The target is an EVE domain-containing protein from Chloroflexota.

Target sequence: MFATTEENFLISSKSGLKLHGFGKKYRKRTDRMNTGDEVIYYLRDKKRWCAVSEIETAAFEDSSPIWLSSPRGEDFRYRVRMNPKVILDEEQYVDASLVAPTLDYLKRWPLELWNLAFIEDLHLLPQKDFRFIEGEINRAKNA

Starting binder sequence: SSRRIVDLLIGFVDYAIERDIDLAEAFEAIEEVMEEQGIPGFTEEEFREAYRRTRSLEDLKAFLRRIRRRLP

Computed backbone of the complex, before any changes:
């Protein structure tokens, strides 16, 4: 799962959701990404799921602008190319607040703090959780 | 209870230290939880002052412990 902001997601979506970037702390984790790895997108500021994609290419470095610059000068240089499968419109976004407390990923997490479990930019979900959220996104797209 | 929520947030700061979570992100996320849960005992001005003074996740933990002591 890629956790991001609505602002960054909308910027990437205008370019066809073809690219995603990670900061320095994620370098080793991005190096372990493989072509065909499946991804869901989470908006931390909205607490909603908004897209499904897969990794198209191995991670590479590119310090060119991708999103609006952060106060810390983070350039998100560890990048992967994406092959989007489903992109929801805002009215279709899936509210995570009703589903997240039931996820195996959060089984040891305090219910009152469930949203803090997604504070990082990259999360490896159990396959069961991934398929459930993917199902909710697909249902929202076809509604 | 408010006391329980703040105790859980202190535990989240320990998680954030272990995971090397960005201080500003952790602080803003904790603020959101405290507002959503209706935690009393601080003002928006006190929170802004704490945000300016906090230089580390350890300072954030100390701030939460001060709030914890003020709770009924």
């Amino acid at each position: 799962m890629f956790a991001t902001t609505e602002e960054n997601f909308l910027i990437s979506s205008k370019s066809g959701l073809k690219l995603h970037g990670f900061g320095k702390k994620y370098r080793k984790r991005t190096d372990r990404m493989n072509t065909g790895d499946e991804v869901i997108y989470y908006l931390r500021d909205k607490k909603r799921w908004c897209a499904v994609s897969e990794i198209e290419t191995a991670a590479f470095e590119d310090s060119s602008p991708i999103w609006l610059s952060s106060p810390r000068g983070e350039d998100f240089r560890y990048r992967v190319r994406m092959n989007p499968k489903v992109i929801l419109d805002e009215e279709q976004y899936v509210d995570a607040s009703l589903v997240a407390p039931t996820l195996d990923y959060l089984k040891r997490w305090p219910l009152e703090l469930w949203n803090l479990a997604f504070i990082e930019d990259l999360h490896l979900l159990p396959q069961k959780d991934f398929r459930f959220i993917e199902g909710e996104i697909n249902r929202a797209k076809n509604a | 209870s408010s006391r329980r929520i703040v105790d859980l947030l202190i535990g989240f700061v320990d998680y954030a230290i272990e995971r090397d979570i960005d201080l500003a992100e952790a602080f803003e996320a904790i603020e959101e939880v405290m507002e959503e849960q209706g935690i009393p005992g601080f003002t928006e001005e006190e929170f802004r002052e704490a945000y300016r003074r906090t230089r580390s996740l350890e300072d954030l933990k100390a701030f939460l412990r001060r709030i914890r002591r003020r709770l009924p």

Every structure and binding outcome described here is a computational prediction, not a measurement.

The first variant, E25D, leaves predicted binding unchanged from the reference, meaning the best design so far, which for now is the starting binder. Glu25, in the binder's second helix, only grazes the target's Arg44 and Ile119. The shorter aspartate keeps the negative charge and the faint contact with Ile119, so little seems to be lost.

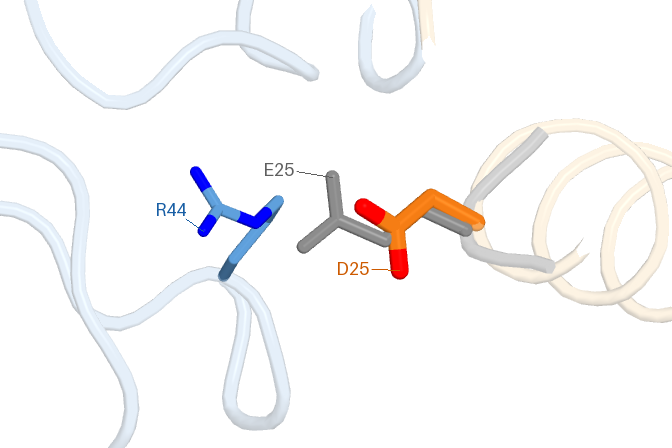
E25D beside target Arg44, with the old side chain in gray, the new one in orange and the target residue in blue. Dashes in these pictures mark polar contacts in a single prediction; some don't hold up in repeat predictions, and the text doesn't count them.

With L9T+A29M, predicted binding stays about the same. In the binder's first helix, threonine gives up most of Leu9's packing against target Leu113, while in the second, Met29 settles against target Leu116 and Ile119, which alanine hardly reaches. Other contacts shift too, and the gains and losses may simply cancel.

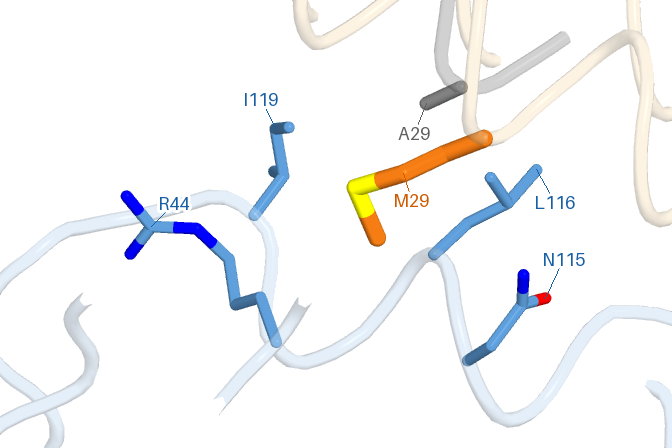
A29M with target residues Arg44, Asn115, Leu116 and Ile119.

I5V+Q37F makes no appreciable difference to predicted binding. The smaller Val5 in the first helix draws back from target Glu112, and Phe37 in the second helix takes up packing against that same residue. The salt bridge from binder Glu36 to target Lys47 disappears with no evident net cost.

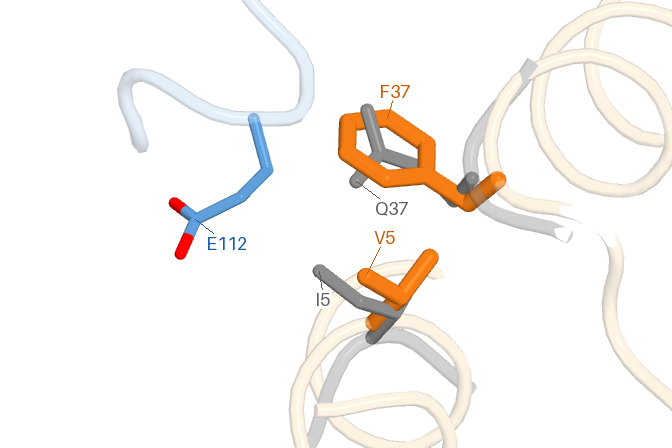
I5V and Q37F around target Glu112.

Predicted binding is also unchanged for I5V+E36L. This time Val5 stays against target Glu112, while Leu36, in the second helix, loses glutamate's salt bridge to target Lys47 and finds no lasting partner. That charge pair appears to be dispensable.

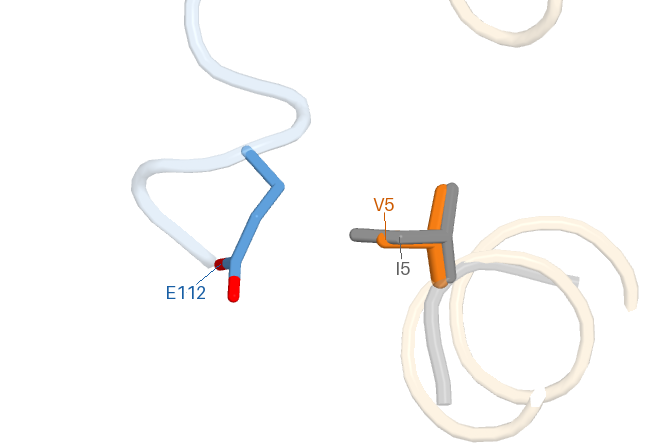
I5V next to target Glu112.

F12M sharply reduces predicted binding. In the reference, Phe12 extends from the first helix to sit against the target's Trp109, Leu116 and Ile119. With methionine there, the binder cannot be placed reliably on the target. Methionine is hydrophobic too, so this cluster probably needs the broad, rigid surface of the ring as well as its nonpolar character.

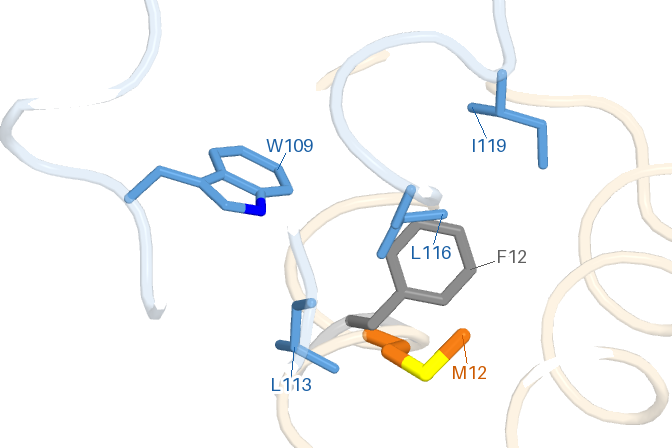
F12M among target residues Trp109, Leu113, Leu116 and Ile119.

For F12L+D20S, predicted binding is greatly reduced. Leucine removes the ring at position 12, and serine replaces Asp20, a binder loop residue with a backbone hydrogen bond to target Lys25. No dependable bound arrangement emerges. The two effects cannot be separated here, though F12M suggests that losing the ring could be enough.

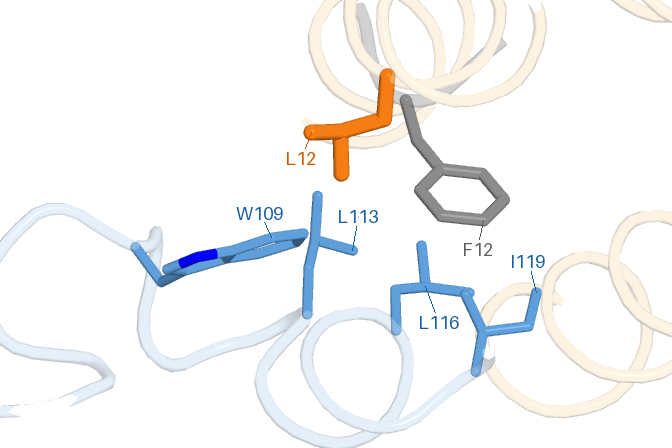
F12L with target Trp109, Leu113, Leu116 and Ile119.

L8Y+V33Y brings a large reduction in predicted binding. Tyr8, in the first helix, keeps leucine's contacts with target Pro110 and Leu113. In the second helix, Tyr33 lies against target Glu112 and Leu113 instead of valine's partner, Leu116, and binder Asp22 loses its hold on target Arg72. Two bulky rings may disturb how the helices sit, but neither can be blamed individually.

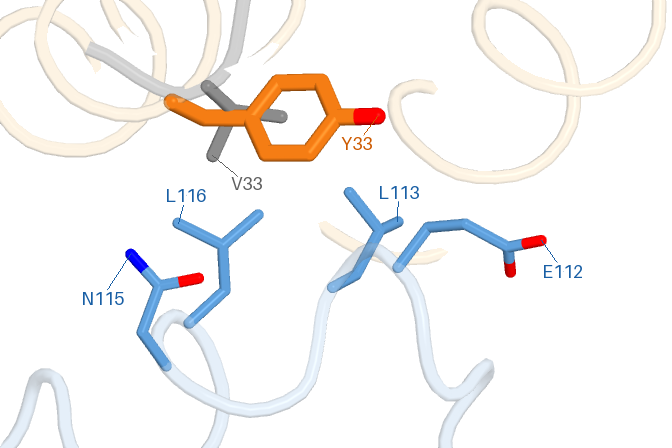
V33Y alongside target Glu112, Leu113, Asn115 and Leu116.

The charge reversal E25K leaves predicted binding where it was. Lys25 forms a salt bridge with target Asp121, but it also brings a positive charge close to target Arg44. Attraction and repulsion plausibly offset each other on this mixed patch.

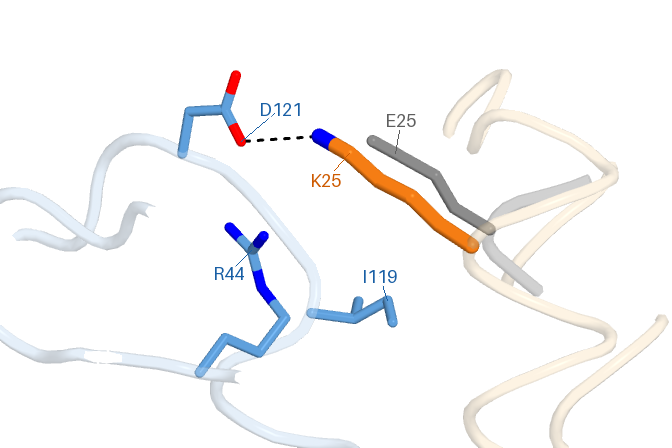
E25K with target Arg44, Ile119 and Asp121.

Under F12I+D20Q, predicted binding is again strongly reduced. The binder has no convincing position on the target, so there are no new contacts to interpret. Branched isoleucine presumably cannot cover the hydrophobic cluster as Phe12 does, although the glutamine in the loop may contribute to the loss.

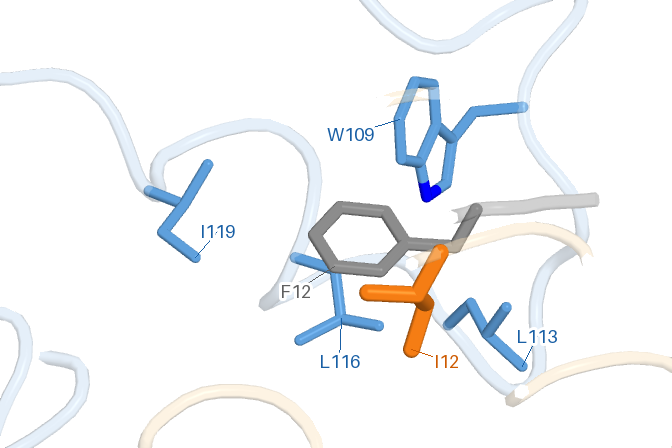
F12I laid onto the reference's pose, with target Trp109, Leu113, Leu116 and Ile119.

L8F+R19F reduces predicted binding by a wide margin. Phe8 still rests on target Pro110 and Leu113. Further along the first helix, Phe19 retains the backbone hydrogen bond to target Lys25 but loses arginine's packing and salt bridge with target Glu120. That lost charge pair is one plausible cause. Crowding by the ring at position 8 is another, since neighboring Leu9 comes away from target Leu113.

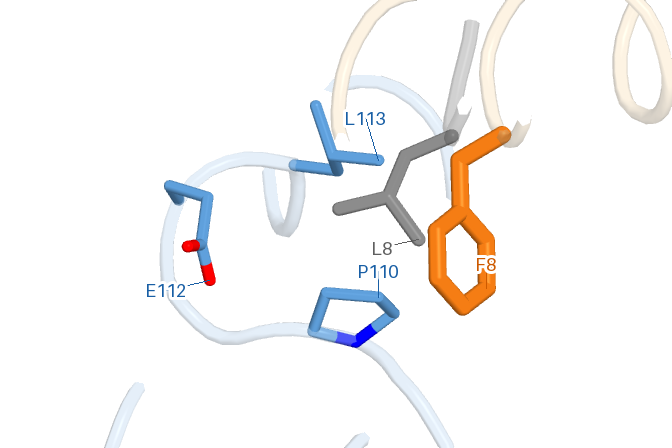
L8F beside target Pro110, Glu112 and Leu113.

I21T reduces predicted binding, though less severely. Ile21, in the binder's loop, nestles against target Ile119 and Glu120. Threonine keeps the Ile119 contact and hydrogen-bonds to Glu120, but binder Arg19 loses its salt bridge to that glutamate. The new hydrogen bond seems a poor trade for the charge pair and some nonpolar surface.

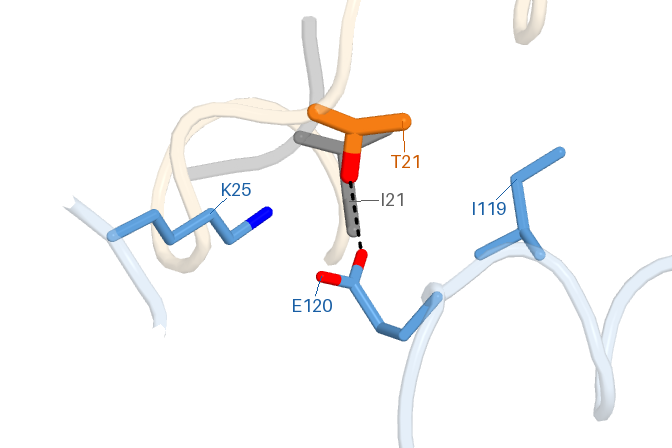
I21T with target Lys25, Ile119 and Glu120.

With F12N+E36K, predicted binding is heavily reduced, and no trustworthy complex is modelled. Asparagine offers a small polar amide to the target's hydrophobic cluster, while lysine reverses the charge that pairs with target Lys47. Either could hurt, but the earlier variants make position 12 the stronger suspect.

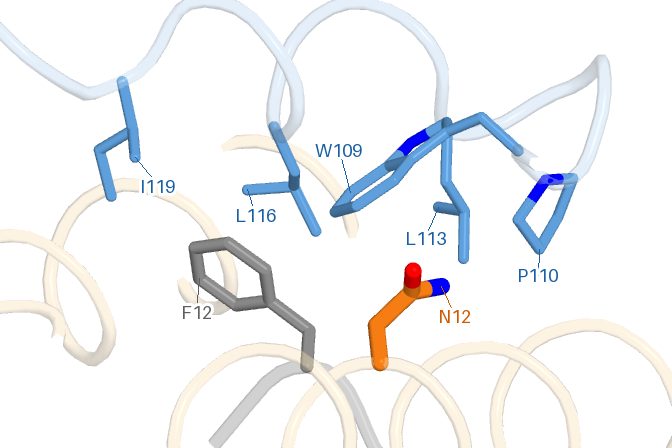
F12N among target Trp109, Pro110, Leu113, Leu116 and Ile119.

R4N+F12V likewise leaves predicted binding much reduced. Asparagine removes the charge behind the salt bridge from Arg4, in the first helix, to target Glu112, and valine offers far less surface than Phe12. The binder's placement is again uncertain, and the value of Arg4 by itself remains unknown.

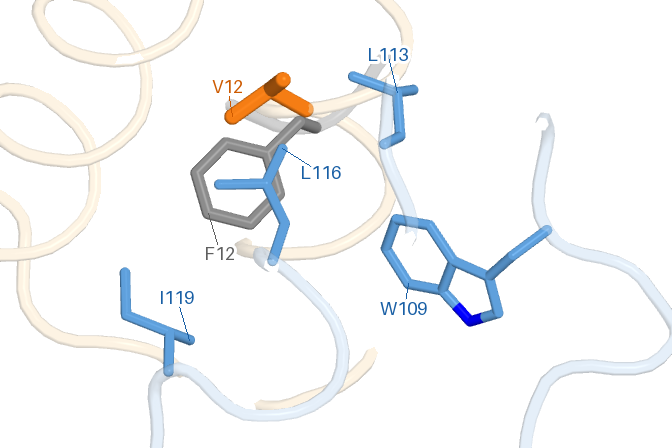
F12V with target Trp109, Leu113, Leu116 and Ile119.

A29G improves predicted binding, and this variant becomes the reference. Ala29, in the second helix, lightly brushes target Leu116 and Ile119, whereas glycine brushes Asn115 and Leu116. Binder Glu25 now packs against target Ile119, while Asp22 loses its packing with target Arg72 but keeps the salt bridge. Glycine usually costs a helix some stability, but removing the methyl group may let this one fit more snugly against the target.

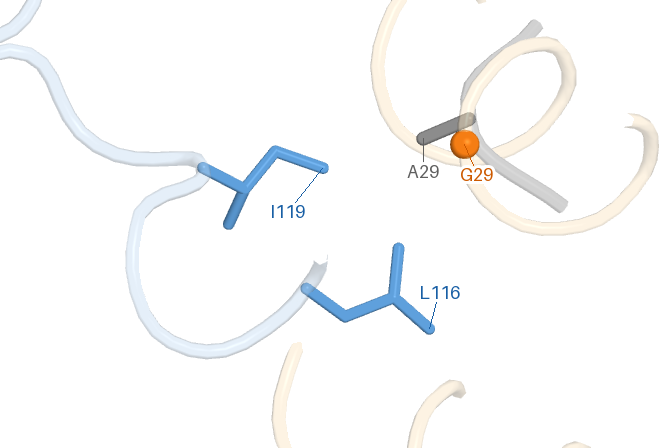
A29G next to target Leu116 and Ile119.

Adding G11K to this new reference leaves predicted binding unchanged. Position 11 adjoins Phe12 in the first helix, yet neither glycine nor lysine makes a persistent contact with the target. Consecutive helix residues point in different directions, which likely explains the tolerance. The lysine is not carried forward.

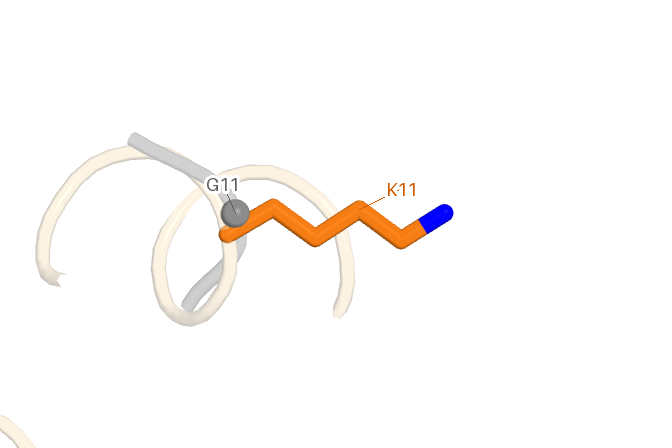
G11K, with no target residue near enough to be drawn.

G29V+E32D reduces predicted binding steeply. Val29 presses against target Leu116 and Ile119, and binder Glu25 loses its packing on Ile119. One helical turn along, Asp32 keeps glutamate's salt bridge to target Lys47 but not its hydrogen bond to Asn115. The branched valine may wedge the helix away. Size alone is an unlikely explanation, since flexible methionine is tolerated in L9T+A29M, and the shorter acid may share the blame.

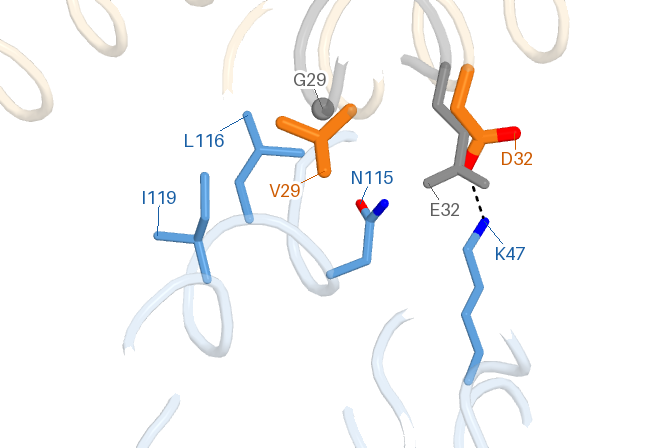
G29V and E32D with target Lys47, Asn115, Leu116 and Ile119.

With D22N+E32S, predicted binding is improved, and both substitutions are kept. In the binder's loop, Asn22 rests against target Arg72 without a salt bridge, and binder Glu25 now supplies one, moving away from target Ile119 and the like-charged Asp121. Ser32 hydrogen-bonds to target Lys47 in place of glutamate's links to Lys47 and Asn115, while Gly29 gains a backbone hydrogen bond to Asn115. The benefit may come from this rearrangement as a whole, and neither substitution can be credited alone.

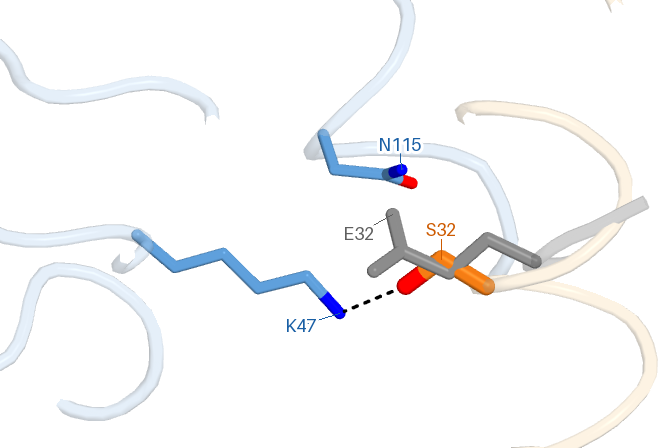
E32S beside target Lys47 and Asn115.

The best design overall is therefore the starting binder with A29G+D22N+E32S. Its predicted binding is improved over the start, and its interface is modelled with confidence.

Final binder sequence: SSRRIVDLLIGFVDYAIERDINLAEAFEGIESVMEEQGIPGFTEEEFREAYRRTRSLEDLKAFLRRIRRRLP

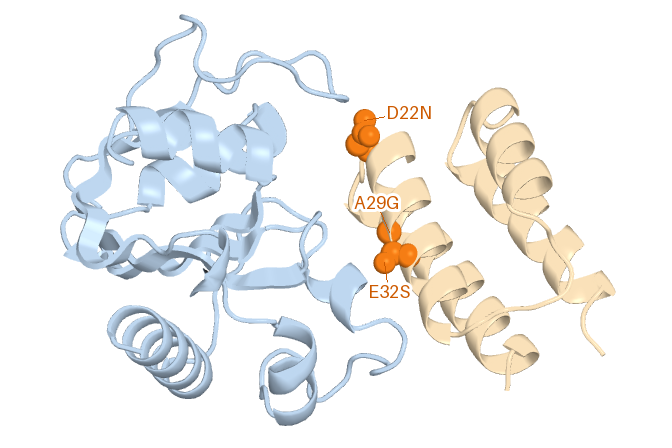
The whole final complex, with the target in pale blue, the binder in pale orange and the side chains that differ from the start as orange spheres.

Above all, the predictions favor phenylalanine at binder position 12, set against the target's Trp109, Leu116 and Ile119. Every variant that replaces it fares far worse, even when the replacement is hydrophobic, although other aromatic residues are untested. Around it, the favored design keeps aliphatic side chains: Leu8 on target Pro110 and Leu113, Val33 on Leu113 and Leu116, and Ile21 on Ile119 and Glu120. It also keeps Arg19 paired with target Glu120.

Along the binder's loop and second helix, the predictions prefer glycine at 29, where the backbone can approach target Asn115, together with the neutral polar pair Asn22 and Ser32, facing target Arg72 and Lys47. Binder positions 5, 9, 11, 25, 36 and 37 accept the substitutions tried in at least one variant, though Glu25 is varied only before it pairs with Arg72. The changes to avoid are losing the ring at 12, putting threonine at 21, and the combinations L8Y+V33Y, L8F+R19F and G29V+E32D. On this surface, the gains in predicted binding come from smaller or uncharged side chains around an intact hydrophobic center.